A Minibinder on a Polymerase Beta Domain Protein, One Change at a Time

The surface that the binder covers is a patch of mixed character. On one side lie target acids: Asp50, Asp52 and Asp90, with Glu61 nearby. On another lie the target lysines Lys65, Lys95 and Lys98. Between and beside them is a greasy stretch made of Ile89, Leu99, Ile102, Leu103, Pro104 and Phe105. The target is a DNA polymerase beta domain protein region from Caldicellulosiruptor, and the binder is a minibinder of 81 residues. Everything here, structures and outcomes alike, is computed; nothing has been measured in an assay.

Target sequence: MEQKTKFKDIQLRQDLEQITQELKKIYGDKLIKVILFGSYATEKYDLESDVDIAVLVDLDEDQLKKYEDSLDAIATEFGYKTLKVFSIIDFPFRKFEKLKEILPFYKSIEEKGIVLYG

Starting binder sequence: SRLDEIRQRVARLARAMRRPSDKKLRRMAEDLAELIGEEPSLNVEALAEVFEEMLEDLDDDDEYSRELAELVREAREALRQ

In silico complex, binder last:
Amino acid sequence: MEQKTKFKDIQLRQDLEQITQELKKIYGDKLIKVILFGSYATEKYDLESDVDIAVLVDLDEDQLKKYEDSLDAIATEFGYKTLKVFSIIDFPFRKFEKLKEILPFYKSIEEKGIVLYG
Amino acid sequence: SRLDEIRQRVARLARAMRRPSDKKLRRMAEDLAELIGEEPSLNVEALAEVFEEMLEDLDDDDEYSRELAELVREAREALRQ
């Protein structure tokens, strides 16, 4: 995790590391990358901003549904602990790689995101 | 134009998607609106492939997903004409 210049909130950094560990438990070796994006990655957040996390996994779209409840549980747990809204969004890694120079949303994650794992 | 009408409907749909759980779908709608906008960065063949990738992601069980899928299909048809 990149820590010395991008994360002024020490507690947020620790929370993001804990979330990453929970994701590793869920996905195992299918977890390819975890990326912080959105306003927290660009330091343009306020008290109402979501903490946006992209999770790139070596699964196809149909397989993502299997993990929906587990992702929701992580977001809820850390939301309750921190009083922030966590938005955790999964993506098939191969589709993301294919479309990251094409779809504006994927491009933004790639270009402005902070890699937390991978 | 037909694409302008579709873009307006996509924008309306995106604004209706206010829940945190809608974010992935809302961002897809916003991408659709941008891709069929005034200065598209992709040619028609590349757009067709992107539309097929979008349609693969859209779930028949969700009302917003069904509405967005219809708009993607309409955009695909409009570009063919």

In the starting model, helix 2 of the binder brings Lys23 and Lys24 to the target's acids and Arg27, Asp31 and Glu34 to the greasy stretch. Helix 3 brings Glu49, Glu53 and Glu56 to the target's lysines. Each step below makes a change to the current lead, which is replaced only when a variant comes out ahead in the prediction.

Step 1. What does Glu56→Asp, in helix 3 of the binder, do to the starting design?

Result: a predicted loss, so the starting design remains the current lead. Glu56 forms a salt bridge with target Lys95, while Asp56 hardly reaches that lysine. Both side chains are acidic, but Asp is shorter, and the lost reach probably matters. New packing by binder Glu49 and Val50 does not make up for it.

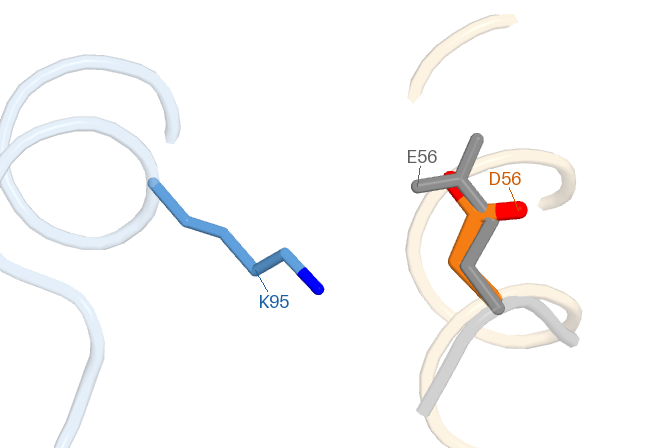
Glu56→Asp in close-up, with the old side chain in gray, the new one in orange and target Lys95 in blue. Dashes in these pictures mark polar contacts in a single prediction; the text follows the consensus of the predictions, so the two can differ.

Step 2. On helix 2, how does Glu34→Gln fare?

Result: predicted affinity falls by a large margin, and the current lead stays. Glu34 packs against target Pro104, and so does Gln34. The change removes a negative charge while nearly keeping the size, but no charged partner is seen on the target, so the contacts do not explain the drop.

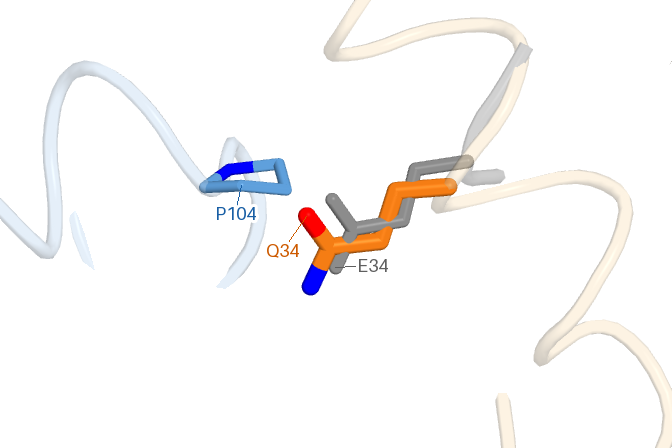
Glu34→Gln in close-up, with target Pro104.

Step 3. What if the neighbouring greasy residue is trimmed, Leu35→Val?

Result: the variant lands far behind in the prediction and is not kept. Leu35 sits at the edge of target Ile102, Leu103 and Pro104 with only slight contact. Val35 actually packs against Pro104, yet binder Lys23 loses its packing on target Ile89. The smaller side chain may fill the space less well, though the contacts alone do not account for so large a drop.

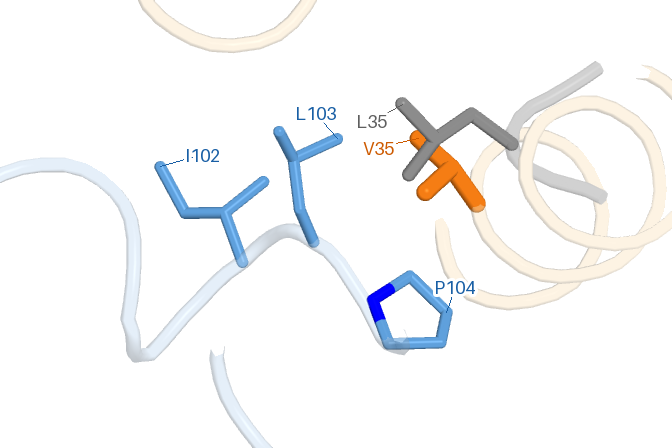
Leu35→Val in close-up, with target Ile102, Leu103 and Pro104.

Step 4. Does Asp31→Asn, also on helix 2, hold its place?

Result: a large predicted loss; the current lead is unchanged. Asp31 packs on target Leu103, Pro104 and Phe105, and its side chain hydrogen-bonds to the backbone of Phe105. With Asn31 the modelling settles on no trustworthy arrangement, so there are no new contacts to compare. Asn is close in size but uncharged, which suggests that the acid's charge is important here.

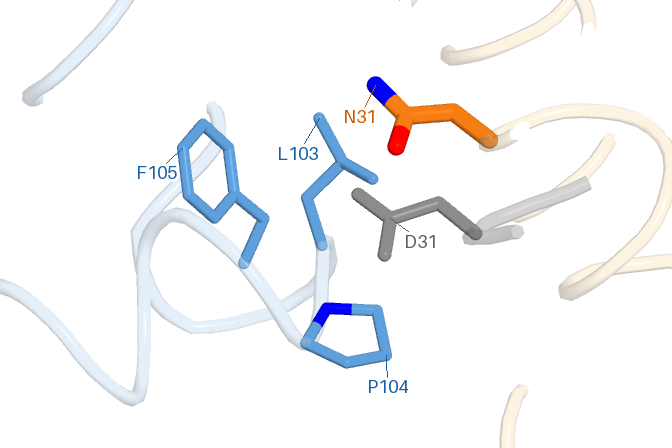
Asp31→Asn in close-up, with target Leu103, Pro104 and Phe105.

Step 5. Back at position 56, what does Glu56→Gln do?

Result: predicted affinity is lower, and the change is dropped. The salt bridge from Glu56 to target Lys95 disappears, and Gln56 finds no lasting partner. Gln has the length of Glu but not its charge. Together with step 1, this suggests that the position needs both.

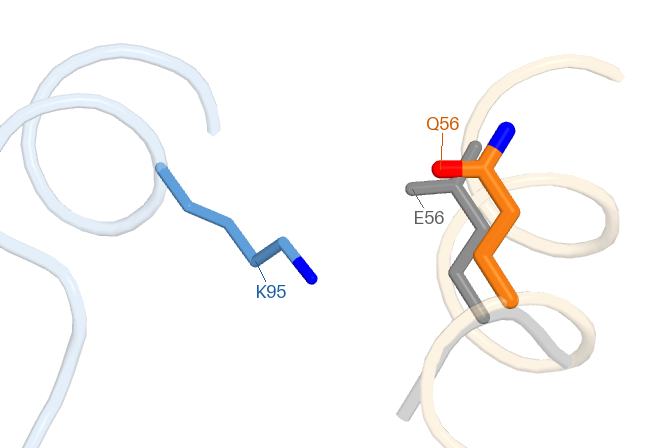
Glu56→Gln in close-up, with target Lys95.

Step 6. What follows from reversing a charge on helix 2, Arg27→Glu?

Result: the variant comes out behind in the prediction, so the lead stays as it was. Arg27 packs on target Phe105, and Glu27 still does, but the whole binder shifts. Lys23 loses its salt bridge with target Asp50, and Lys24 loses both its salt bridge with Glu61 and its hydrogen bond to the backbone of Asp90. New packing by binder Met28, Glu49 and Val50 does not compensate. An acid on this helix probably sits poorly with the target's acidic side.

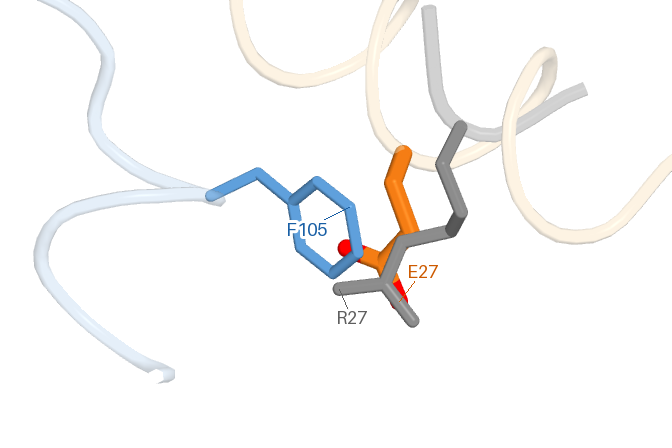
Arg27→Glu in close-up, with target Phe105.

Step 7. Could a greasy side chain suit position 34 better, as in Glu34→Val?

Result: a predicted loss, and Glu34 is retained. Val34 packs on target Pro104 just as Glu34 does, and binder Val50 gains packing on Ile102. The contacts again give no clear reason. Val and the earlier Gln share only the absence of the negative charge, so that charge may help in a way the contacts do not show.

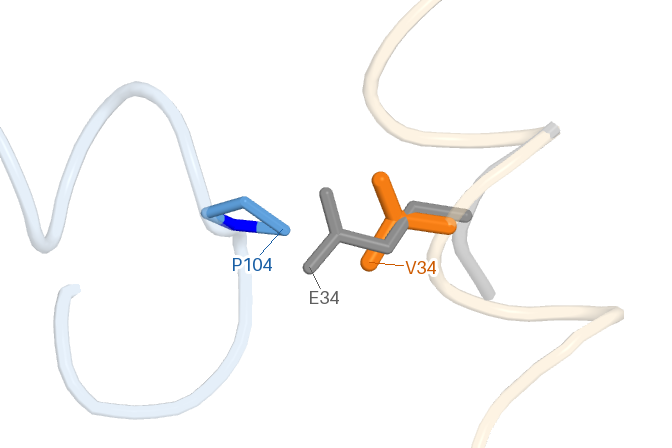
Glu34→Val in close-up, with target Pro104.

Step 8. In the loop after helix 3, what does Asp59→Ser do?

Result: predicted affinity falls, and the lead is kept. Asp59 is only loosely near target Lys65, and Ser59 has no steady contact at all. Binder Lys23 also loses its packing on Ile89. Giving up a negative charge near a lysine is a likely part of the cost.

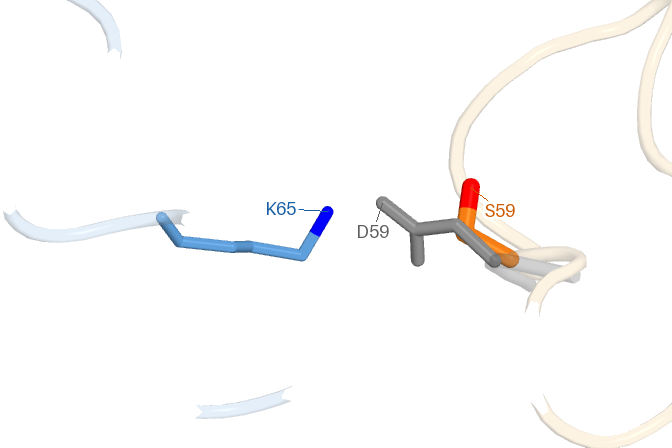
Asp59→Ser in close-up, with target Lys65.

Step 9. How does Lys24→Val, on helix 2, compare?

Result: far lower predicted affinity, so the change is not carried forward. Lys24 makes salt bridges with target Glu61 and Asp90, hydrogen-bonds to the backbone of Asp90, and packs on Ile89 and Phe91. Val24 keeps only the packing on Ile89. An uncharged side chain cannot answer the two acids, which is probably the main cost.

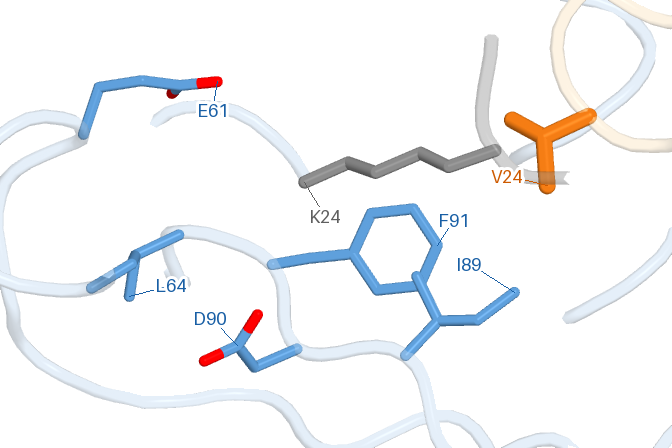
Lys24→Val in close-up, with target Glu61, Leu64, Ile89, Asp90 and Phe91.

Step 10. Can one basic residue stand in for another, as in Lys23→Arg?

Result: the variant falls far behind in the prediction, and Lys23 stays. Lys23 forms salt bridges with target Asp50 and Asp52 and packs on Ser87 and Ile89. Arg23 pairs with Asp72 instead and gives up all of those contacts. The charge is the same, so the bulkier Arg may simply not fit where Lys does.

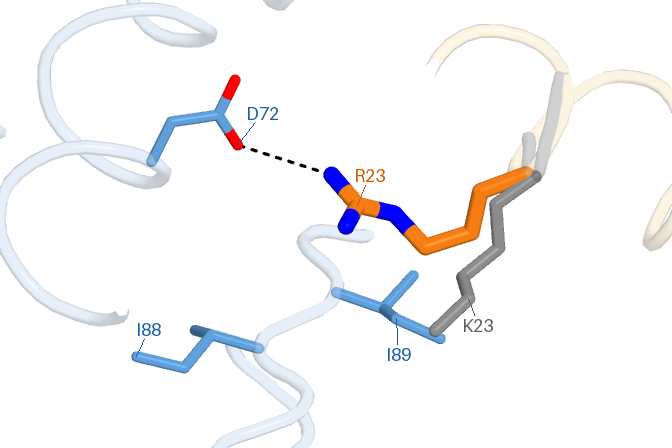
Lys23→Arg in close-up, the old binder laid onto the new pose, with target Asp72, Ile88 and Ile89.

Step 11. Would a longer polar side chain help in the loop, as in Asp59→Gln?

Result: another predicted loss, with the lead unchanged. Gln59, like Ser59 before it, has no steady contact with the target, although binder Val50 gains packing on Leu103. Both replacements lack the negative charge, which supports the idea that an acid near target Lys65 is useful.

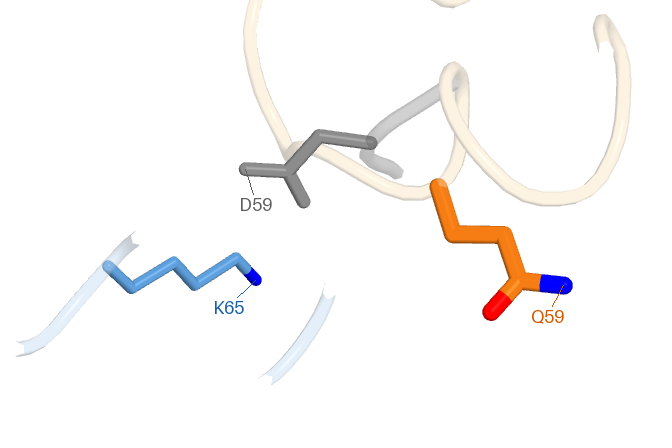
Asp59→Gln in close-up, with target Lys65.

Step 12. At the end of helix 3, what does Asp57→Gly do?

Result: a predicted gain, and this variant becomes the current lead. Asp57 forms a salt bridge with target Lys95 but also lies close to the like-charged Glu61. Gly57 has almost no contact with either. Binder Lys24 loses its salt bridge with Glu61 as well, so the gain comes despite lost contacts. Relief from the repulsion between two acids is a plausible reason.

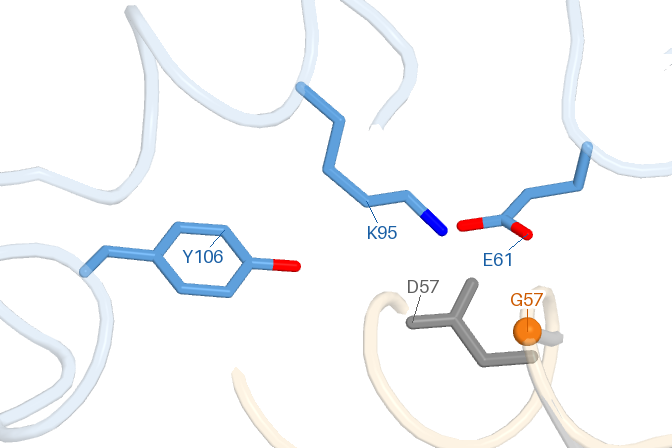
Asp57→Gly in close-up, with target Glu61, Lys95 and Tyr106.

Step 13. Starting now from the Gly57 design, what does Pro20→Leu do near the start of helix 2?

Result: a large predicted loss, so the Gly57 design remains the lead. Pro20 packs on target Val85. With Leu20 the model gives no dependable placement of the binder, so the new contacts cannot be read. Leu is greasy too, so greasiness alone does not seem to be enough; the rigidity of Pro may matter.

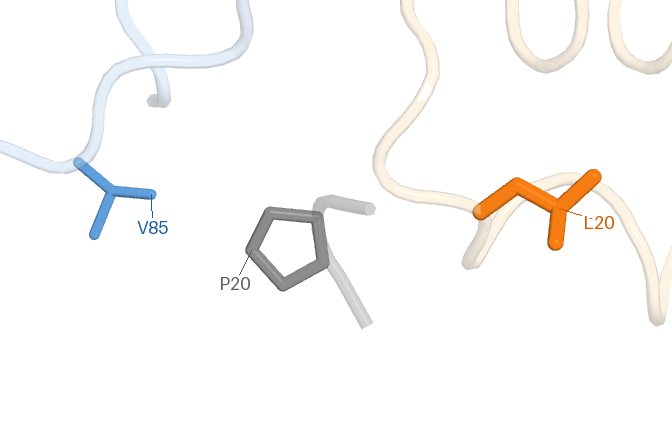
Pro20→Leu in close-up, the variant laid onto the earlier design's pose, with target Val85.

Step 14. Does Glu53→Asp, in the middle of helix 3, keep its grip on the lysines?

Result: the variant is behind in the prediction and is set aside. Glu53 makes salt bridges with target Lys95 and Lys98, packs on Lys95 and Leu99, and its backbone hydrogen-bonds to Lys95. Asp53 keeps the backbone bond, the Lys98 salt bridge and the Leu99 packing, but loses the salt bridge with Lys95. Binder Glu56 loses its own link to Lys95 too, while Glu49 gains one to Lys98. As at position 56, the shorter acid probably reaches less well.

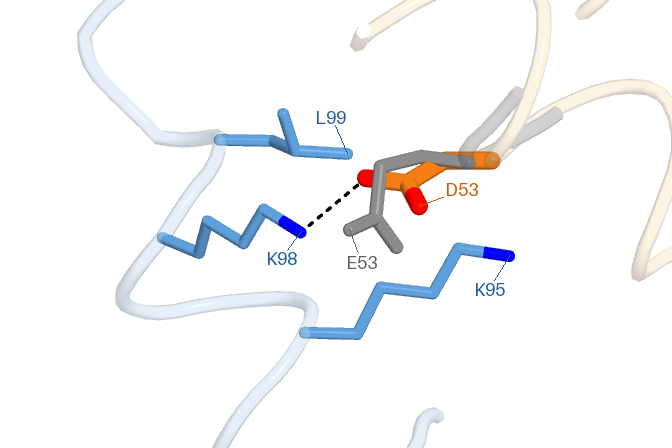
Glu53→Asp in close-up, with target Lys95, Lys98 and Leu99.

Step 15. What does Arg27→His do on helix 2?

Result: predicted affinity rises, and the design with both Gly57 and His27 is the new lead. Arg27 packs on target Phe105, and His27 does the same, so the list of contacts does not explain the gain. One possibility is that the aromatic ring of His suits the ring of Phe105.

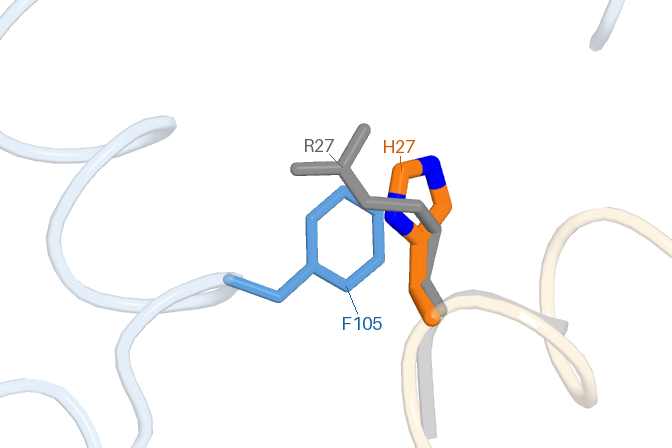
Arg27→His in close-up, with target Phe105.

Step 16. And if that side chain is removed altogether, His27→Gly?

Result: predicted affinity is lower, and His27 stays. Gly27 has next to no contact with target Phe105. Binder Pro20 gains contacts with Asp50, Val85 and Ser87, but these do not rescue the variant. Gly has no side chain to cover the aromatic ring, which likely explains the loss.

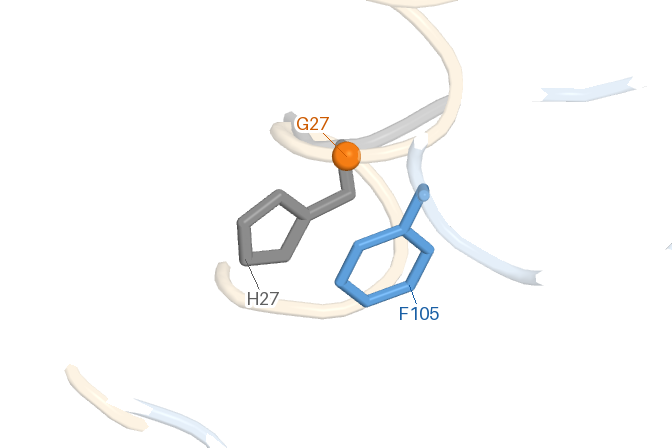
His27→Gly in close-up, with target Phe105.

The best design overall is therefore the starting binder with Asp57→Gly + Arg27→His, and it comes out far ahead of the start in the prediction. In its model, Asp59 now forms a salt bridge with target Lys65.

Final binder sequence: SRLDEIRQRVARLARAMRRPSDKKLRHMAEDLAELIGEEPSLNVEALAEVFEEMLEGLDDDDEYSRELAELVREAREALRQ

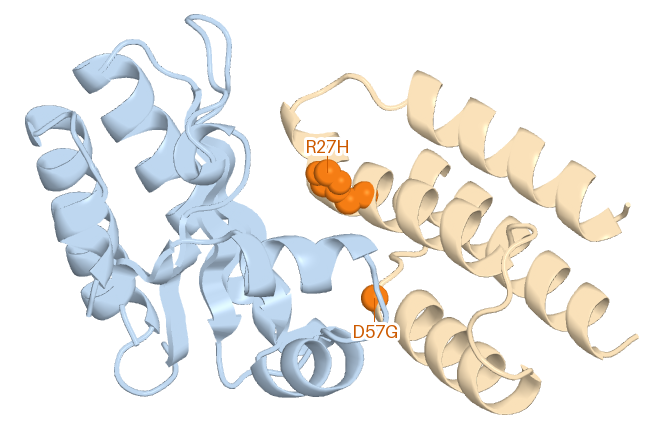
The whole final complex, with the target in pale blue, the binder in pale orange and the side chains that differ from the start as orange spheres.

What does this target want from a binder? The predictions favor lysines at positions 23 and 24, facing the target's acids around Asp50, Asp52 and Asp90; Arg at 23 and Val at 24 both fare much worse. They favor full-length Glu at 53 and 56 to reach Lys95 and Lys98, since Asp falls short at both positions and Gln fails at 56. An acid at 59, near Lys65, also looks worth keeping.

Along the greasy stretch, the predictions favor Asp31, with its hydrogen bond to the backbone of Phe105, and His27 packed against that same residue. At 27, Glu and Gly both lose ground. Glu34, Leu35 and Pro20 are best left alone, though the reasons are less certain. What to avoid is an acid at 57, close to target Glu61, where Gly is predicted to do better. The broader lesson is to match charge and reach together, and to remove a like charge even when it also makes a good contact.